The target is the bacterial daunorubicin/doxorubicin resistance ATP-binding protein DrrA.

Target sequence: MTETVKQEKDVLEAKGLIKRFGDKTAIDGIDLRIKEGDFTGLLGPNGAGKTTTIKALTGLVKPTGGKIHYYGKDFFNHPKEAKRFIGMVPQQSNVDRDLTAYENLYLHSILHAIPKPLRKGKIEESLEFAGLQEYRDRQVKTFSGGMKRRLVLVRALLHEPKILFLDEPTVGLDPQIRKNIWELILKINQQKGMAILLTTHYIEEAEKLCRNTYIIDKGKIIVKGSPDDLKKDMGRYVLEVFLEDRIEEEFFNSKDDALVRLKECGHAGKIRQVTLEDVFIKLTGKRINV

Starting minibinder: MSKERIARRIATILDFMLYNYDLSDSASEAIDEFMDAVEDGEYDKELARKLERVISNLESEDEDFKDLIEILKRLLKKLKQ

The predicted pose of the binder on its target:
């Protein structure tokens, strides 16, 4: 009999995950699955439950209800075992500014109980992977924000986790540094085979990085799928018609149909491609970034 | 480095230990006492004594903590200065 065990490739499964803070329900029945090597996004507005979800999945907060399994084992019955699989980069990452890059990694190699003969080699490899090898002996207080973020990313990998949680990993970074961080995250997923759960409110981040996306609003998953699958029922193009006091949007499967409609309406306008924000507006009536 | 910054580095290390390891009740209580003192802004001679108790408890936990305990002992010296 070749029946597959339900957790064969799953790194993480959460079912009915609930977290209440007093009378407020921050997440309300979250279901999600992440397989080895996945690149999954949790996309939604601020306050939708993104950070609470990551904190519950990693054990930083205790859920009020639901179940979490890592490789088929209940997280809260086996927390030490599961935490070996977890790399975590919170939105605000503390790094010891008085230590050098090397010293930061060395401390964390000790904290993760990496065998002493392996530490130097793992640290040198991590510095090179992050493009920080020339800065190994520089104190972190002299680092740019991008350099600090790259250090924190590879620091989270020292114990060789199976899943990396990234809570809004590029928030507050200028566009060029954001692209550099995206490249490092993709490198982690592709070259190390790392499963990733990334939270974001940036549409482009989810569209460019994530193969699977969960859209979250008001503590609930409202839709899931690849970015292309989520957009396919919207049409491919949006006609934006510029009226006196507003922009009206109409959706089309073909650019030619949108162009015909634009010519007929008698107003200025433009045609653009559909994005995941259009999906969010259709489902909720509001924008992610407002 | 100020005593506050030394104490916060120690607190970060100990918080990691509580999160990642299954420590005995006595070790966990010693760590909680140190962490509470740091949160209350208590950077006096008693803080060093609390860290000594933490180190003593960790020495009996697991031989894998040997290198970590060396780090804590070096930070203890700085805290006493």
């Amino acid at each position: 009999m070749t029946e597959t065990v339900k957790q064969e490739k799953d790194v993480l499964e959460a079912k009915g995950l609930i977290k209440r803070f007093g009378d407020k329900t921050a997440i309300d029945g979250i279901d999600l699955r992440i397989k080895e090597g996945d690149f999954t996004g949790l996309l939604g507005p601020n306050g939708a439950g993104k950070t609470t979800t990551i904190k519950a999945l990693t054990g930083l907060v205790k859920p009020t209800g639901g179940k979490i399994h890592y490789y088929g084992k209940d997280f809260f019955n086996h927390p030490k075992e599961a935490k070996r699989f977890i790399g975590m980069v919170p939105q605000q990452s503390n790094v010891d500014r008085d230590l050098t890059a090397y010293e930061n990694l060395y401390l964390h190699s000790i904290l993760h109980a990496i065998p002493k003969p392996l530490r130097k080699g793992k640290i040198e490899e991590s510095l090179e992977f992050a493009g920080l090898q020339e800065y190994r002996d520089r104190q972190v207080k002299t680092f740019s924000g991008g350099m600090k973020r790259r250090l924190v990313l590879v620091r989270a990998l020292l114990h060789e986790p199976k899943i990396l949680f990234l809570d809004e990993p590029t928030v507050g970074l200028d566009p060029q540094i954001r692209k550099n961080i995206w490249e490092l995250i993709l490198k982690i997923n592709q070259q190390k085979g790392m499963a990733i759960l990334l939270t974001t409110h940036y549409i482009e981040e989810a569209e460019k990085l994530c193969r699977n996306t969960y859209i979250i609003d008001k503590g609930k998953i409202i839709v899931k799928g690849s970015p292309d699958d989520l957009k396919k029922d919207m049409g491919r193009y949006v006609l934006e018609v510029f009226l006196e006091d507003r922009i009206e949007e109409e959706f089309f499967n073909s650019k030619d149909d949108a162009l015909v409609r634009l010519k007929e309406c008698g107003h200025a306008g433009k045609i653009r491609q559909v994005t995941l924000e259009d999906v969010f507006i259709k489902l909720t009536g509001k924008r992610i970034n407002v | 480095m100020s005593k506050e910054r030394i104490a916060r580095r120690i607190a970060t290390i100990l918080d990691f230990m509580l999160y990642n390891y299954d420590l005995s009740d006595s070790a966990s209580e010693a760590i909680d006492e140190f962490m509470d003192a740091v949160e209350d802004g208590e950077y006096d001679k008693e803080l060093a004594r609390k860290l000594e108790r933490v180190i003593s408890n960790l020495e009996s936990e697991d031989e894998d903590f040997k290198d970590l305990i060396e780090i804590l002992k070096r930070l203890l010296k700085k805290l006493k200065q």

Every structure described here, and every gain, loss or tie, is a computational estimate rather than a measurement.

### Variant 1: Met1Ser

In the Met1Ser variant, predicted recognition of the target is about the same. The binder's N-terminal methionine rests against target Asp98, whereas serine finds no lasting partner. That contact seems dispensable, and the starting design remains the incumbent, the best design so far.

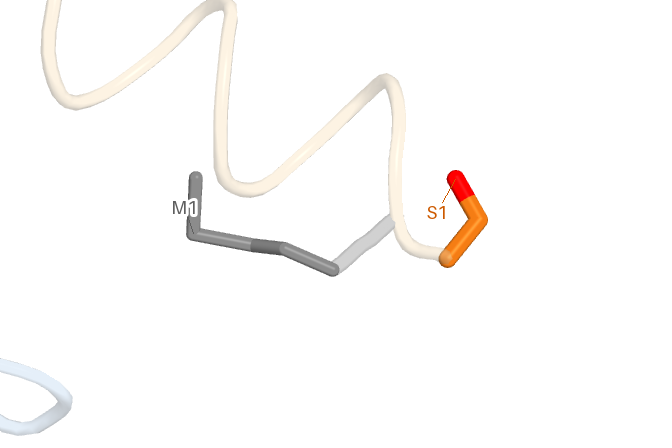
Met1Ser, with the old binder overlaid on the new pose, the old side chain gray and the new orange; target residues, blue in close-ups, are too distant to appear here. The close-ups each come from a single predicted structure, whose polar contacts are dashed; a bond that most other predictions lack is treated as absent in the text.

### Variant 2: Tyr21Met and Asp67His

If the binder takes on Tyr21Met and Asp67His, its engagement will likely be severely impaired. Loop residue 21 loses its hydrogen bond to the backbone of target Leu111. In helix 4, His67 bonds to that backbone instead, but gives up aspartate's salt bridge to target Arg119. Either loss could be responsible.

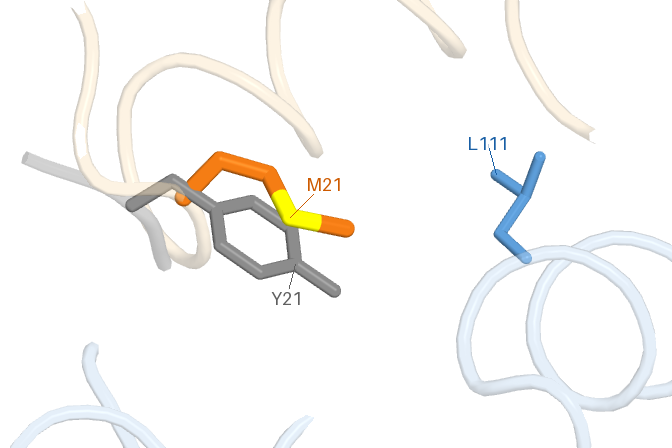
Tyr21Met beside target Leu111, with the old binder overlaid on the new pose.

### Variant 3: Arg5Ser

Introducing Arg5Ser leaves predicted affinity roughly unchanged. Arginine in helix 1 forms a salt bridge with target Asp98, which serine hardly reaches. The bridge apparently adds little, and the incumbent stays.

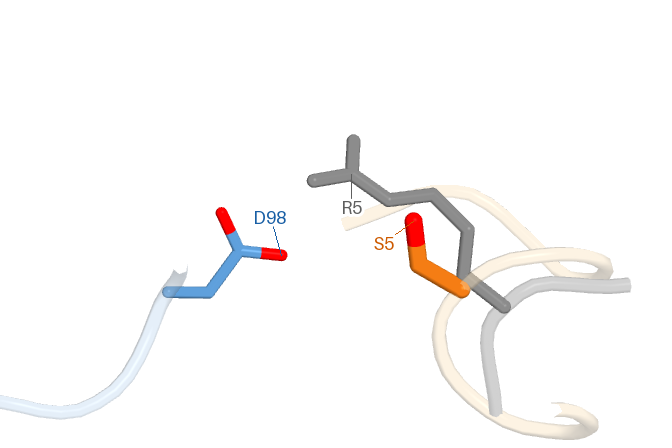
Arg5Ser beside target Asp98.

### Variant 4: Phe16Ile

With Phe16Ile, modelled recognition is much poorer. The phenylalanine in helix 1 lies against target Leu111 and His112, while isoleucine meets Leu111 and His108. A shorter, branched side chain probably cannot reproduce the ring's fit. Binder Arg5 also ends up near target Lys141, a potentially repulsive pairing.

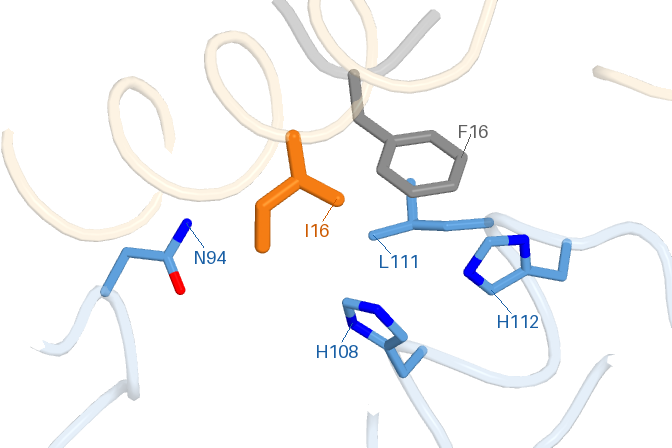
Phe16Ile with target Asn94, His108, Leu111 and His112.

### Variant 5: Phe16Trp and Tyr19Phe

A binder carrying Phe16Trp and Tyr19Phe is expected to engage far more weakly. It cannot be placed reliably on the target, so its new contacts are unknown. Tryptophan may crowd target Leu111 and His112, and Phe19 lacks the hydroxyl that presumably bonds to the backbone of target Thr58. The effects cannot be separated.

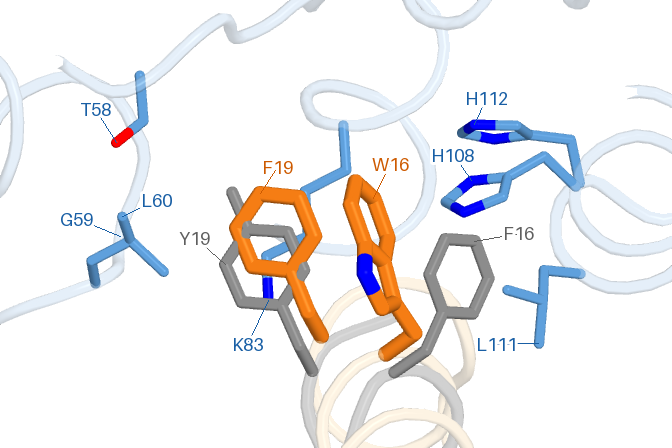
Phe16Trp and Tyr19Phe with target residues including Thr58, Leu60, Lys83, Leu111 and His112.

### Variant 6: Asp67Gln and Leu68Val

Introducing Asp67Gln and Leu68Val into helix 4 lowers computed affinity. Neutral Gln67 loses the salt bridge to target Arg119 and only grazes Ile110. Val68 sits more firmly against target Leu111 than leucine does, and the binder shifts position. The missing charge is a plausible cause, though it is not isolated.

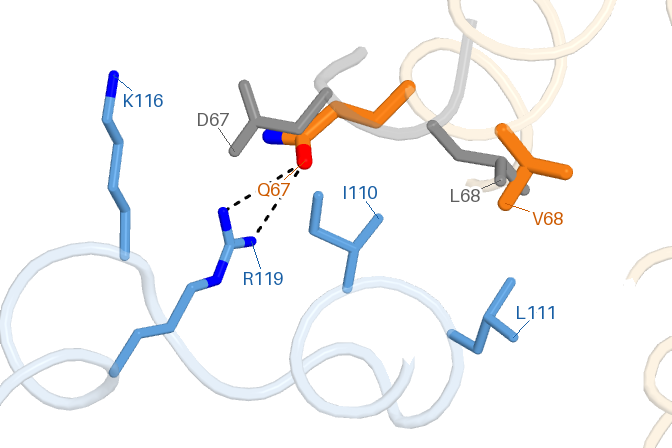
Asp67Gln and Leu68Val with target Ile110, Leu111, Lys116 and Arg119.

### Variant 7: Tyr19Trp

In the Tyr19Trp variant, predicted recognition is poorer. This helix 1 position keeps its hydrogen bonds to target Thr58 and Lys83 and its contact with Leu60, but the ring now leans on target Ile86 instead of Lys83. Lysine's hydrocarbon stem is a useful surface for a ring, so leaving it may be costly.

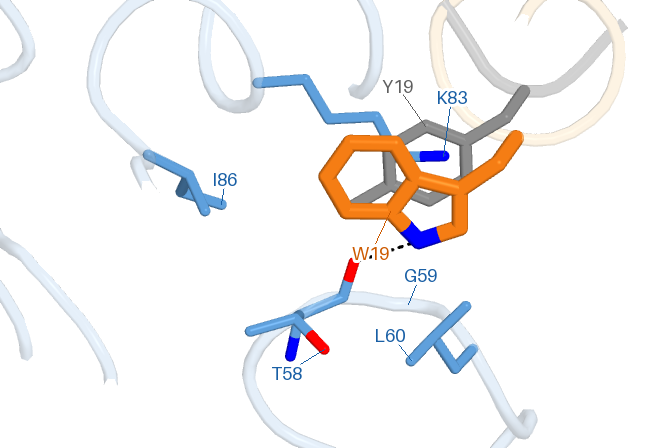
Tyr19Trp with target Thr58, Gly59, Leu60, Lys83 and Ile86.

### Variant 8: Thr12Tyr

If the binder takes on Thr12Tyr, its engagement will likely be enhanced. Threonine at this helix 1 position has no consistent partner. Tyrosine reaches target Asn94 and His108, lying against both and hydrogen bonding to the histidine, while binder Leu68 settles onto target Leu111. A ring with a polar tip seems well suited to filling this polar patch. This variant becomes the incumbent.

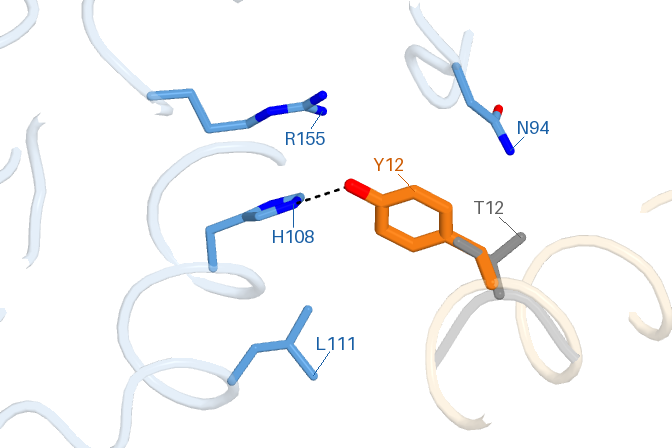
Thr12Tyr with target Asn94, His108, Leu111 and Arg155.

### Variant 9: Tyr12Ile

Introducing Tyr12Ile sharply lowers predicted affinity. Isoleucine touches target Asp96 but gives up Asn94 and His108, and binder Tyr19 loses its hold on target Thr58. Although new contacts appear elsewhere, including a salt bridge from binder Asp62 to target Lys80, hydrophobicity alone seems a poor substitute for tyrosine's reach and hydroxyl.

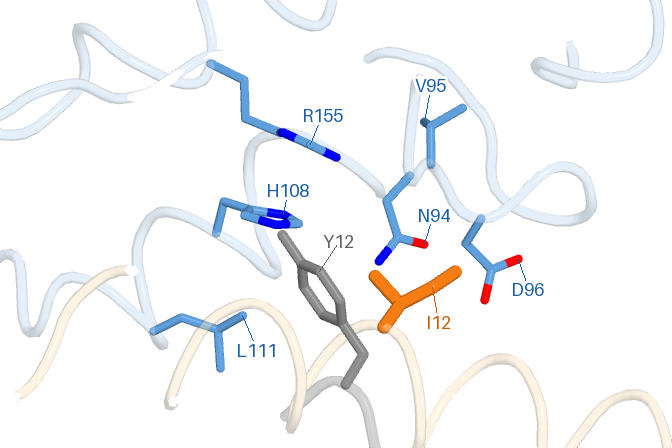
Tyr12Ile with target residues including Asn94, Asp96 and His108.

### Variant 10: Tyr12Ser and Ile13Val

With Tyr12Ser and Ile13Val, computed recognition is far poorer. Ser12 falls short of target Asn94 and His108 despite having a hydroxyl, and neighbouring Val13 keeps target Leu111 but loses Leu107. Shortening both side chains probably leaves this face of helix 1 underpacked.

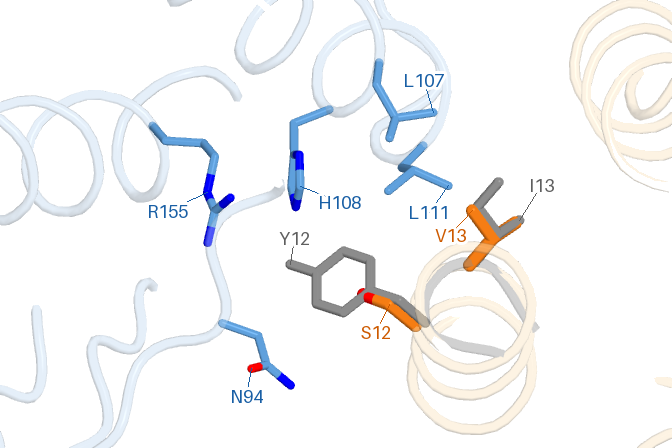
Tyr12Ser and Ile13Val with target Asn94, Leu107, His108, Leu111 and Arg155.

### Variant 11: Asn20Lys and Ile71Tyr

Given Asn20Lys and Ile71Tyr, the binder is expected to engage better. In helix 1, Asn20 only brushes target Lys80 and Lys83, whereas the longer lysine hydrogen bonds to target His112. In helix 4, residue 71 moves from target Ile110 to Leu107, and binder Leu68 switches from target Leu111 to Ile110. Binder Tyr21 also gains packing against target Lys80. Extra reach may help at either substituted position, and both changes enter the incumbent together.

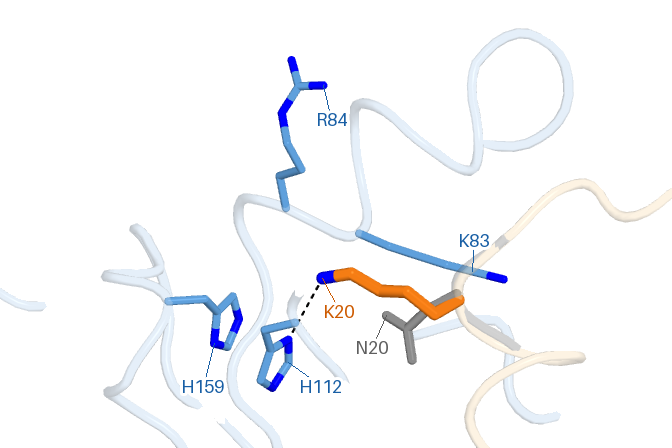
Asn20Lys with target Lys83, Arg84, His112 and His159.

### Variant 12: Ile13Leu and Phe16Tyr

Introducing Ile13Leu and Phe16Tyr greatly reduces modelled affinity. Residue 13 still meets target Leu107 and Leu111, and residue 16 still meets target Leu111 and His112, so the contacts do not explain the drop. Altered branching or an awkwardly buried hydroxyl might be involved.

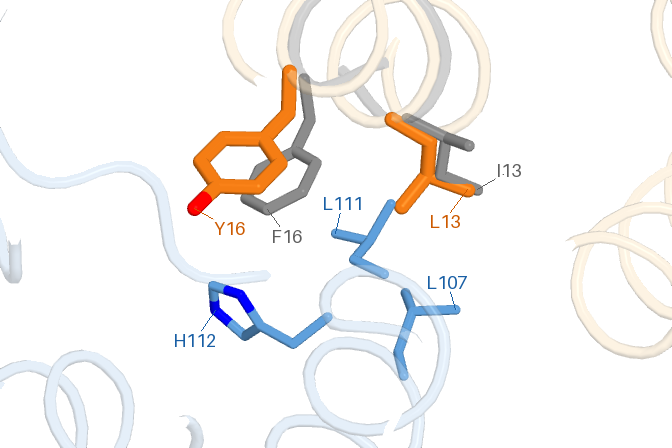
Ile13Leu and Phe16Tyr with target Leu107, Leu111 and His112.

### Variant 13: Arg9Gln and Tyr12Ser

In the variant with Arg9Gln and Tyr12Ser, predicted recognition is poorer. In helix 1, Gln9 replaces the salt bridge to target Asp96 with a hydrogen bond and loses target Leu99. Ser12 loses target His108 and scarcely reaches Asn94. Both the missing charge and the missing ring could contribute.

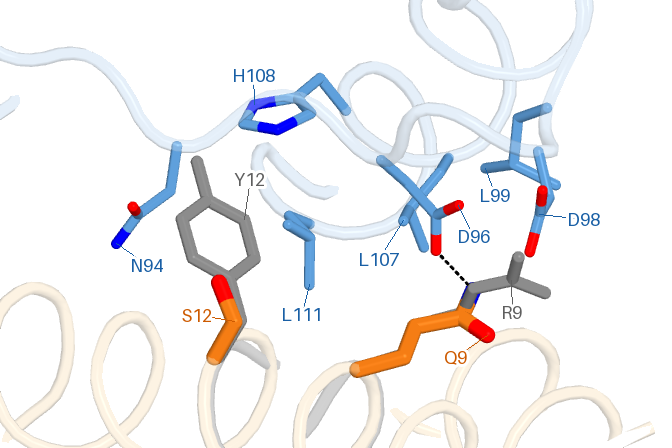
Arg9Gln and Tyr12Ser with target residues including Asn94, Asp96, Leu99 and His108.

### Variant 14: Tyr19Trp

If the current incumbent takes on Tyr19Trp, its engagement will likely be preserved. This time the indole stays against target Lys83 while adding Ile86 and Met88, and binder Glu63 forms a salt bridge with target Lys80. These differences may explain why tryptophan is tolerated in this background. With no clear gain, Tyr19 stays.

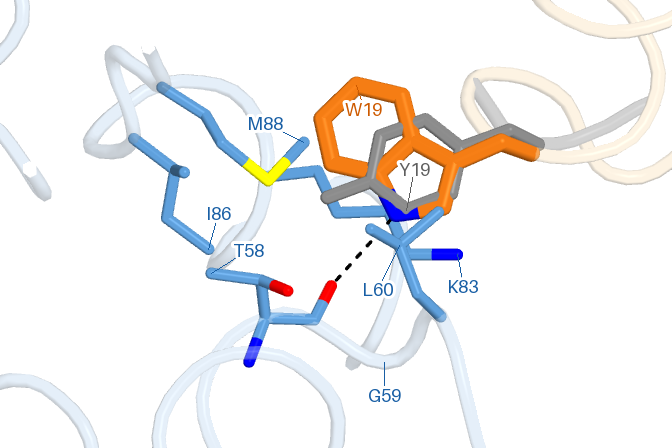
Tyr19Trp with target Thr58, Gly59, Leu60, Lys83, Ile86 and Met88.

### Variant 15: Val54Ala

Introducing Val54Ala keeps predicted affinity about level. Neither side chain at this helix 3 position makes lasting contact with the target, which fits the result. The incumbent retains valine.

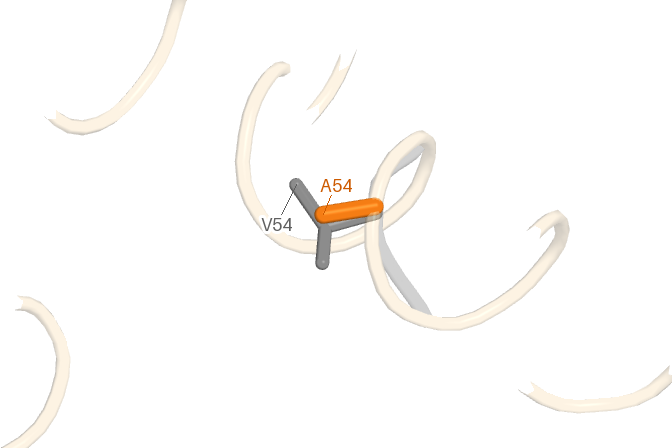
Val54Ala, with no target residue near enough to draw.

### Variant 16: Arg9Lys

With Arg9Lys, modelled recognition is poorer. Lysine keeps the salt bridge to target Asp96 but loses the packing against Leu99. Charge alone therefore seems insufficient, and arginine's longer side chain and flat guanidinium group may let it serve both partners.

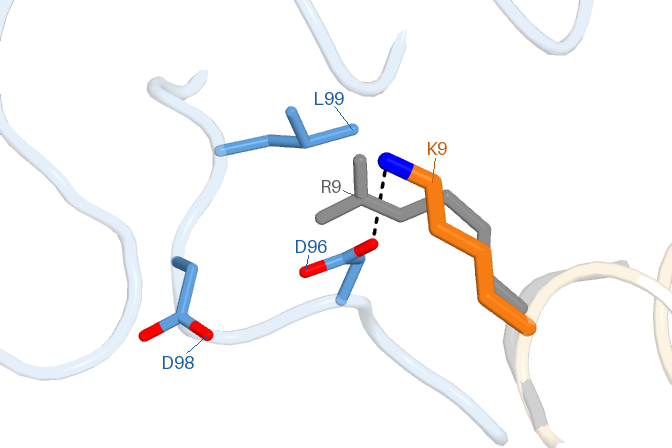
Arg9Lys with target Asp96, Asp98 and Leu99.

### The final design and what DrrA favors

The best design overall carries Thr12Tyr, Asn20Lys and Ile71Tyr, and is predicted to bind far better than the starting minibinder.

Final sequence: MSKERIARRIAYILDFMLYKYDLSDSASEAIDEFMDAVEDGEYDKELARKLERVISNLESEDEDFKDLIEYLKRLLKKLKQ

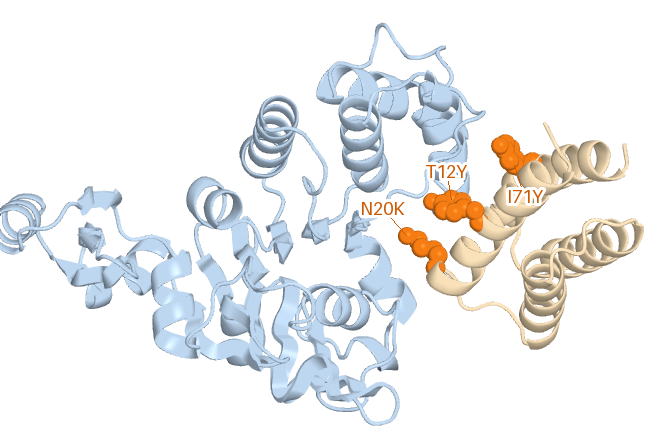
The final complex, with the target pale blue, the binder pale orange and the side chains introduced by Thr12Tyr, Asn20Lys and Ile71Tyr as orange spheres.

The predictions favor a binder whose helix 1 carries most of the interface. They prefer arginine at 9 for target Asp96 and Leu99, tyrosine at 12 for target Asn94 and His108, and isoleucine at 13 with phenylalanine at 16 over target Leu107, Leu111 and His112. Position 19 suits a hydrogen-bonding aromatic that reaches target Thr58 while resting on Lys83, with tyrosine more dependable than tryptophan.

Evidence from paired substitutions also supports binder Lys20 at target His112, Tyr21 at the backbone of target Leu111, Asp67 opposite target Arg119, and Tyr71 against target Leu107. Binder positions 1, 5 and 54 each tolerate the smaller residue tried.

The models argue against shrinking binder Tyr12, replacing Phe16 and, less certainly, removing the charge of Asp67. Even conservative swaps on the contact face of helix 1 deserve caution, because side-chain shape appears to matter alongside charge and hydrophobicity.